# Editing a minibinder against a thioesterase domain-containing protein

The target was a thioesterase domain-containing protein from the Microgenomates group.

Target sequence: MISICHSRTLAENWQISQNLAMLLELSPMSSIKERLAELEQKELLVESTEKYTIETNIDPYGQHLHHTGSLKLFEKVRTHIFEEHGMPAKMMAEEHGLWGFVYEISVRYSGQIAKGAEVEVTSRIFLSRPALLSFHQTINIDGQDLVEAIVGVALVNRDGKPVIIPDWILNNLRPPESS

Starting binder sequence: SILERIIKAFEKLEKKAKKEVKKFIKENPNKDAILYFVDPDSGARLYVEIKNGKVVAHYLSKNFEGLLDE

Predicted complex (target, then binder):
Amino acid sequence: MISICHSRTLAENWQISQNLAMLLELSPMSSIKERLAELEQKELLVESTEKYTIETNIDPYGQHLHHTGSLKLFEKVRTHIFEEHGMPAKMMAEEHGLWGFVYEISVRYSGQIAKGAEVEVTSRIFLSRPALLSFHQTINIDGQDLVEAIVGVALVNRDGKPVIIPDWILNNLRPPESS
Amino acid sequence: SILERIIKAFEKLEKKAKKEVKKFIKENPNKDAILYFVDPDSGARLYVEIKNGKVVAHYLSKNFEGLLDE
């Protein structure tokens, strides 16, 4: 098994693997798949699909959704899901003193998304630890996932410390008659 | 925002890696590889998957777990 690693500069210490299959076991793609398998064992709070036309966060050449624009779209969707469940960010901050904090993020980009494309953004929200909501989010076209992310979000209080997710938040996310 | 900081770190890492990826592909046409880059200051990580001399995917990750533990 051969891995490629760099210390302080990108050019100094890398190696090229001739066995791609063995390296894929060490890649973030393996990490995302492994993390998703763990998440599938946790309580699923929300599963949602939203449709968007890609009109903003376009690359400098005006042709495609910028790679980092995908992360902004995912954040917009997360905010929208909370708002639809009675938890707009302003209320969370002003009335409850709680803010979302991205605790971890892994994202895989495997295809470009043209300006003007109609995409589906899927989101699954898991209670992965008592203080952590983990989001599995994808952008797909015609069923093909072009961007896939796992985003861990903690809620922090006014002191910047993470809190255990309050039951009222969990209950707002859960379906009303399926416990 | 935290997400804007993550985005800036990823963009910085991608920019620095671009020259090395181009060099690798020029010197190794039609080869398969995974190239790995890390920014030691932020801990952001980039993997670039190359098949038959073309970039077919890239992966970015950043973990802030140590930040919350401090």

All structures and binding effects described here were computed rather than measured.

## Round 1: Ala17 to Leu and Leu35 to Ile

With Ala17 changed to Leu and Leu35 to Ile, the binder was predicted to form its complex less readily. Ala17, in the helix, had made no steady target contact, while Leu35, on the first strand, had rested against the target's Trp14. The variant could not be placed reliably, and neither edit could be blamed alone. The starting design remained the running best.

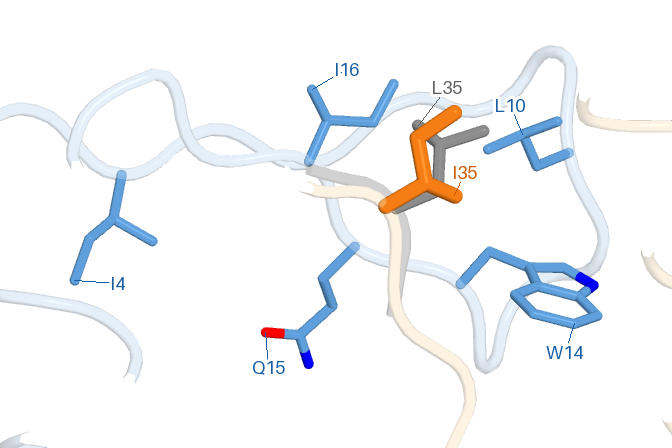
Leu35 to Ile near the target's Trp14 and Ile16, with the old side chain gray, the new one orange and target residues blue. Throughout, dashed lines are the polar contacts of just the one model drawn; a bond that most other predictions lack is treated as absent in the text.

## Round 2: Leu35 to Val

The Leu35 to Val variant was expected to bind about as well as the running best. The binder shifted, and the shorter side chain met the target's Ile16 instead of Trp14. One hydrophobic contact apparently substituted for another, and Leu35 stayed.

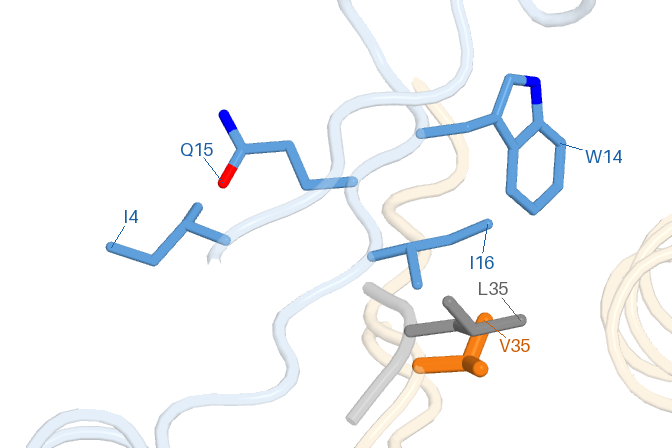
Leu35 to Val, with the target's Trp14 and Ile16.

## Round 3: Glu65 to Lys

Introduced into this binder, Glu65 to Lys was a neutral change for predicted binding. This loop glutamate had lacked a steady partner, and in the shifted pose lysine only grazed the target's Tyr103. Charge probably mattered little at so peripheral a position. The edit was not kept.

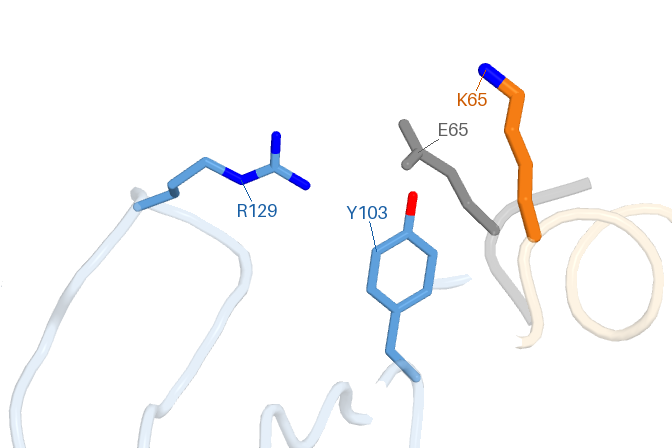
Glu65 to Lys, with the target's Tyr103 and Arg129.

## Round 4: Ile7 to Ser and Leu60 to Thr

Changing Ile7 to Ser and Leu60 to Thr diminished computed affinity relative to the running best. The helix residue Ile7 had nestled against the target's Thr68, Leu71 and Lys72. Leu60, on the third strand, had touched the target's Tyr109 and formed a backbone hydrogen bond with its Val107.

No dependable pose emerged. Smaller, polar side chains plausibly gave up hydrophobic packing, though their separate effects were unknown. Both edits were dropped.

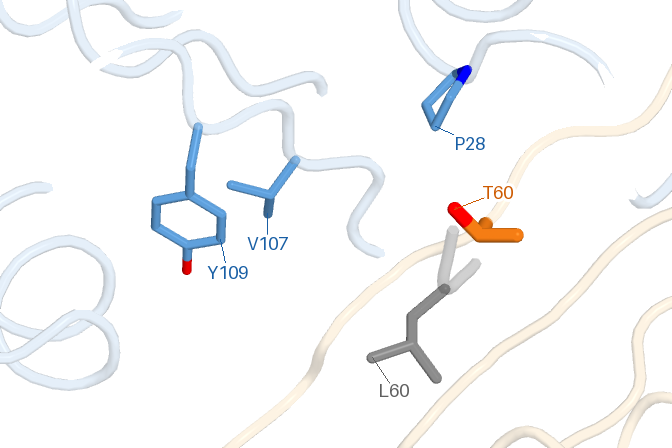
Leu60 to Thr, with the target's Pro28, Val107 and Tyr109.

## Round 5: Ser61 to Tyr

As far as predicted binding went, Ser61 to Tyr was beneficial. Serine, on the third strand, had lain against the target's Ser106. With tyrosine the binder shifted, residue 61 made a backbone hydrogen bond to the target's Ile105, and binder Leu67 gained contact with the target's Pro162.

A backbone bond does not use the ring, so tyrosine may have helped indirectly, as a residue well suited to strands. This variant became the running best.

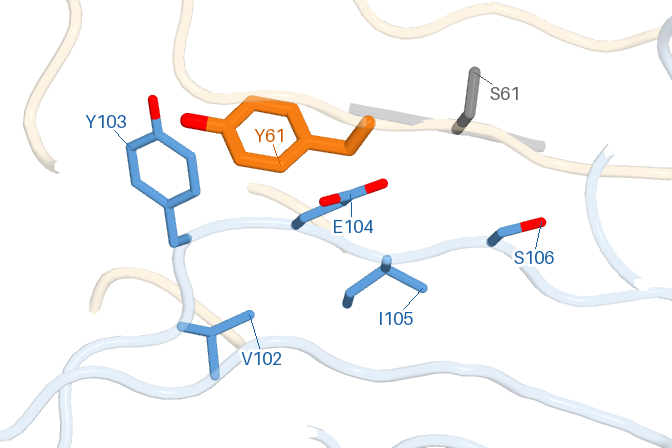
Ser61 to Tyr, with the target's strand from Val102 to Ser106.

## Round 6: Lys62 to Arg

With Lys62 changed to Arg, the modelled complex formed far less readily. Lysine, on the third strand, had only brushed the target's Tyr103 and Glu104, and the arginine variant had no trustworthy placement. Those faint contacts did not explain so large a loss from an edit that preserved charge. Lys62 stayed.

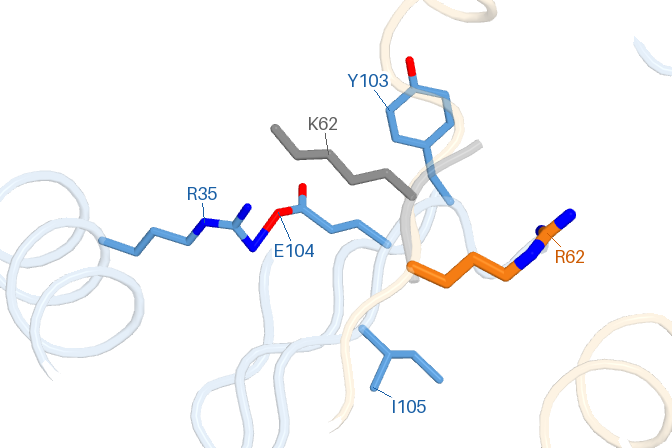
Lys62 to Arg, laid onto the earlier design's pose, with the target's Arg35, Tyr103, Glu104 and Ile105.

## Round 7: Ile7 to Leu

The Ile7 to Leu variant was predicted to bind far less avidly than the running best. Isoleucine had fitted against the target's helical residues Thr68, Leu71 and Lys72, whereas leucine left the binder's position uncertain. The two are equal in size but branch at different carbons, suggesting that this patch required a particular shape as well as hydrophobicity. Ile7 was retained.

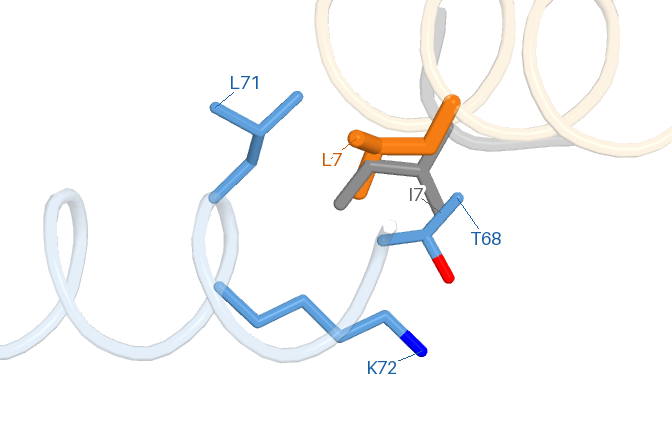
Ile7 to Leu, with the target's Thr68, Leu71 and Lys72.

## Round 8: Val38 to Glu

Val38 to Glu was a setback for computed binding. Valine, on the first strand, had skimmed the target's Ser3, and glutamate just as lightly touched its Trp14. As the binder moved, its Leu60 gained packing with the target's Val107, but its Leu67 lost the target's Pro162. The cost may have come from this rearrangement, or from putting a charge on a hydrophobic stretch of strand. The edit was discarded.

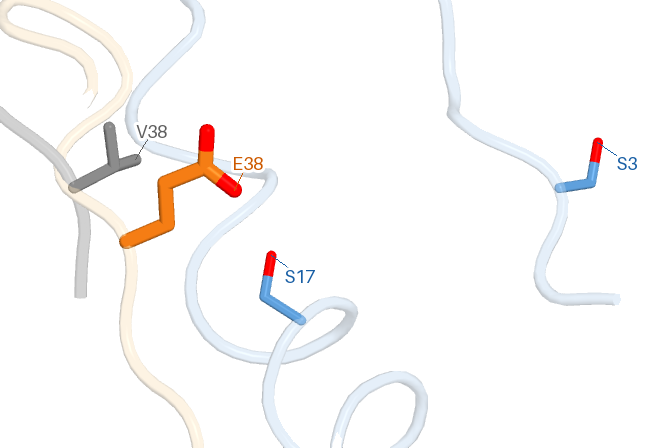
Val38 to Glu, with the target's Ser3 and Ser17.

## Round 9: Ile34 to Val

Ile34 to Val retained the predicted affinity of the running best. Isoleucine, on the first strand, had leaned on the target's Leu24. In a shifted pose, valine met the target's Leu23 and formed a backbone hydrogen bond with its Ser17. This region seemed to accept alternative arrangements without rewarding them, and Ile34 stayed.

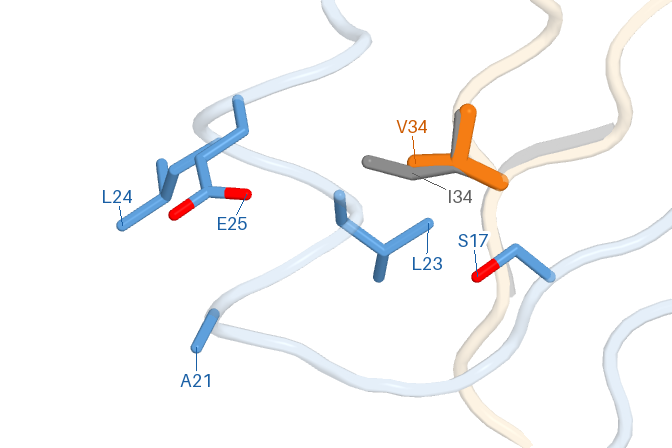
Ile34 to Val, with the target's Ser17, Leu23 and Leu24.

## Round 10: Tyr61 to Leu

For modelled binding, Tyr61 to Leu was strongly detrimental. Tyrosine had made a backbone hydrogen bond with the target's Ile105, and with leucine no convincing complex was found. Leucine offers the same backbone groups, so that bond did not explain the loss. Serine and tyrosine, which had both given a defined interface, share a hydroxyl, hinting that a purely aliphatic side chain was unsuitable here. Tyr61 was kept.

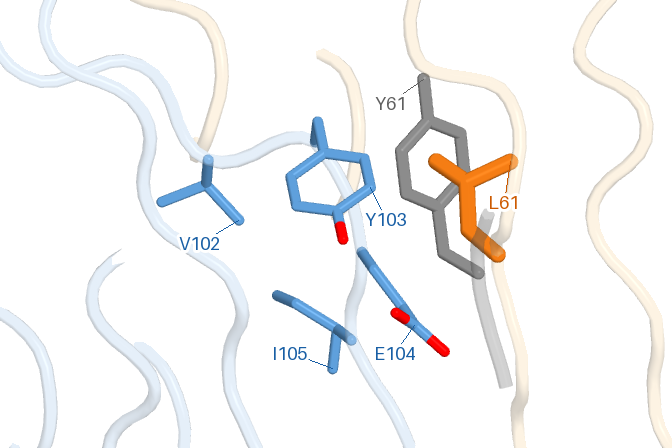
Tyr61 to Leu, with the target's Val102, Tyr103, Glu104 and Ile105.

## Round 11: Glu49 to Leu

After Glu49 was changed to Leu, the complex was expected to form far less readily. This second-strand glutamate had no steady target contact in the running best, yet the variant could not be positioned with confidence. Glu49 had formed a salt bridge with the target's Arg108 in the starting design, so a negative charge in that neighbourhood may still have mattered. The edit was rejected.

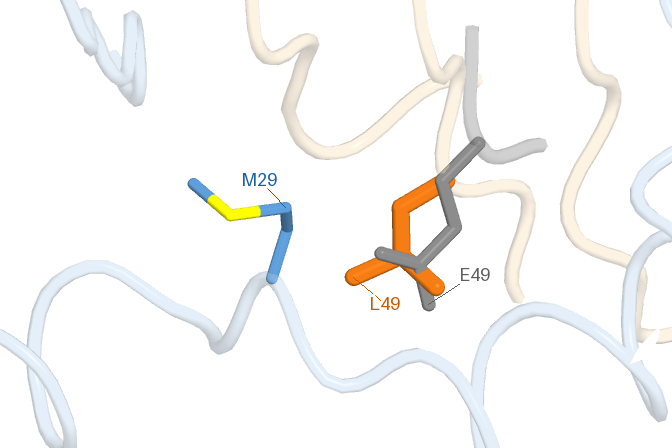
Glu49 to Leu, with the target's Met29.

## Round 12: Asn63 to Arg and Leu68 to Phe

The variant combining Asn63 to Arg and Leu68 to Phe was predicted to bind far more avidly than the running best. On the third strand, Asn63 had contacted the target's Tyr103 through packing and a backbone hydrogen bond. Arginine lay against both Tyr103 and Glu104, bringing a positive charge near an acidic residue.

In the binder's tail, Leu68 had touched the target's Tyr103, Leu132 and Pro162. Phenylalanine kept these partners and also reached Arg129, perhaps because its broad ring covered the patch better. The pose shifted, and binder Ile34 lost the target's Leu24. The credit could not be divided between the edits, and both entered the running best.

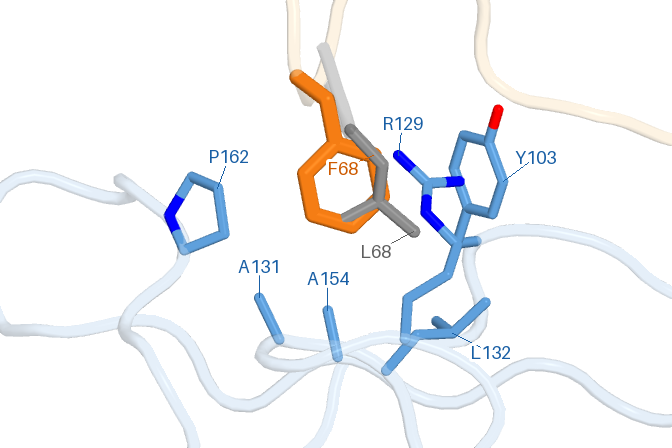
Leu68 to Phe, with the target's Tyr103, Arg129, Leu132 and Pro162.

## Round 13: Lys16 to Gln

Lys16 to Gln was a neutral change for computed binding. The helix lysine had made glancing contact with the target's Leu10, and glutamine found no steady partner. With a shift in pose, the target's His67 traded packing against binder His58 for packing against binder Glu14. Little seemed to depend on position 16, and lysine stayed.

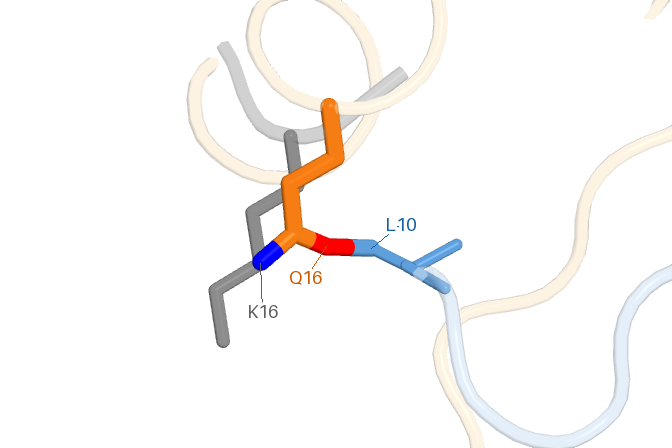
Lys16 to Gln, with the target's Leu10.

## Round 14: Arg63 to Glu

Arg63 to Glu greatly diminished predicted affinity. Arginine had lain along the target's Tyr103 and Glu104. Glutamate still touched Glu104, but now set negative charge against negative charge.

Elsewhere, binder Tyr36 gained the target's Leu23, binder Phe68 gained its Ala154, and binder Tyr47 hydrogen-bonded to the backbone of its Leu26. These additions did not compensate, which pointed to repulsion as the likely cause. Arg63 was retained.

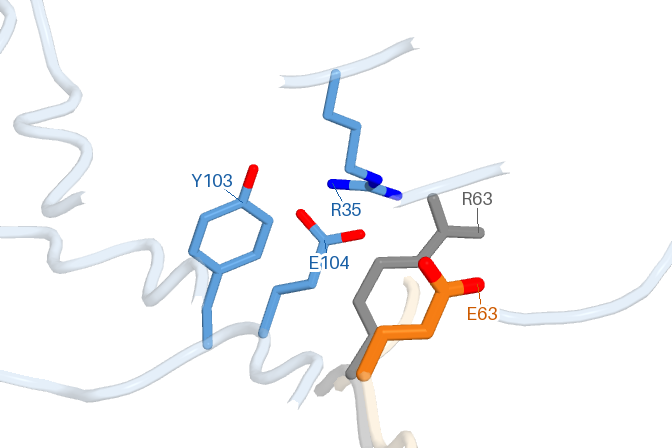
Arg63 to Glu, with the target's Arg35, Tyr103 and Glu104.

## Round 15: Tyr59 to Glu

In terms of modelled binding, Tyr59 to Glu was beneficial. This third-strand tyrosine had spread across the target's Pro28, Met29, Ile32 and Arg108, hydrogen-bonding to the arginine. Glutamate kept the packing with Ile32 and Arg108 and formed a hydrogen bond to the Ile32 backbone. The pose shifted, and binder Glu49 regained its salt bridge with Arg108.

A carboxylate can accept a hydrogen bond from a backbone amide and complement a nearby arginine, which may have outweighed the lost aromatic surface. This variant became the running best.

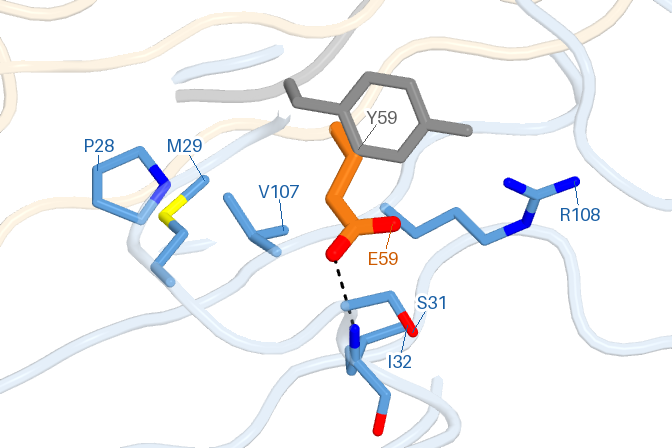
Tyr59 to Glu, with the target's Pro28, Met29, Ile32 and Arg108.

## Round 16: Lys62 to Ile

With Lys62 changed to Ile, the complex was predicted to form as readily as before. Lysine was by now making a backbone hydrogen bond with the target's Ile105, and isoleucine preserved it, although binder Ile2 lost the target's Val102. The position apparently needed no positive charge, which left the arginine result in round 6 unexplained. The edit was not adopted.

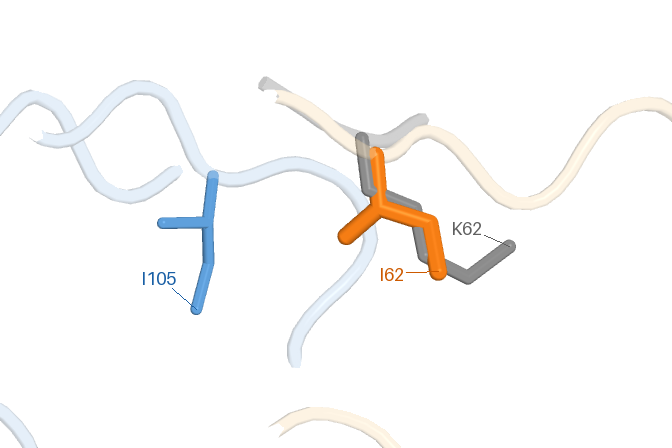
Lys62 to Ile, with the target's Ile105.

## Round 17: Arg45 to Tyr and Glu59 to Val

The variant carrying Arg45 to Tyr and Glu59 to Val was expected to bind far less avidly than the running best. Arg45, on the second strand, had rested on the target's Met29, while tyrosine had no steady contact. In the shifted pose, Val59 made a backbone hydrogen bond with the target's Val107 but lacked glutamate's contacts with Ile32 and Arg108. Either loss could have been responsible, and both edits were dropped.

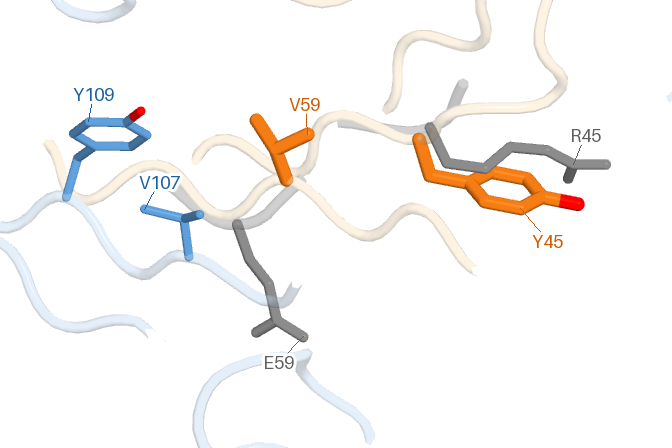
Glu59 to Val and Arg45 to Tyr, with the old binder laid onto the new pose and the target's Val107 and Tyr109 drawn.

## The resulting design

The overall best came from round 15 and carried Tyr59 to Glu, Ser61 to Tyr, Asn63 to Arg and Leu68 to Phe. It was predicted to bind far better than the starting design, with a confidently modelled interface.

Final binder sequence: SILERIIKAFEKLEKKAKKEVKKFIKENPNKDAILYFVDPDSGARLYVEIKNGKVVAHELYKRFEGLFDE

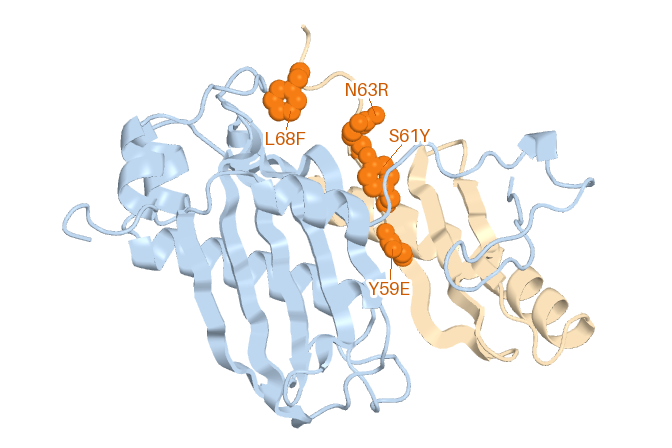
The whole final complex, with the target pale blue, the binder pale orange and side chains that differ from the start as orange spheres.

## What this target wants from a binder

The predictions favored a strand running along the target's Tyr103 to Tyr109, held by backbone hydrogen bonds from binder positions 58, 60, 62 and 64. Along it, they preferred glutamate at 59, near the target's Ile32 and Arg108, and tyrosine at 61, which in the final model hydrogen-bonded to the target's Glu104. Arginine at 63, also beside Glu104, was favored jointly with phenylalanine at 68, against the target's Tyr103, Arg129, Leu132 and Pro162. Binder Glu49 supplied a salt bridge to Arg108.

The binder's helix added hydrophobic packing through Ile2, Leu3, Ile6, Ile7 and Phe10, against a target surface including Leu71, Val102 and Ile105. Of these binder residues only Ile7 was varied, and its shape appeared important.

The predictions argued against glutamate at binder positions 38 and 63, leucine at 7, 49 and 61, and arginine at 62. The single edits at 16, 34, 35 and 65 made little difference. Overall, the models favored preserving the strand pairing and helix fit while matching side-chain charge to the target's Glu104 and Arg108.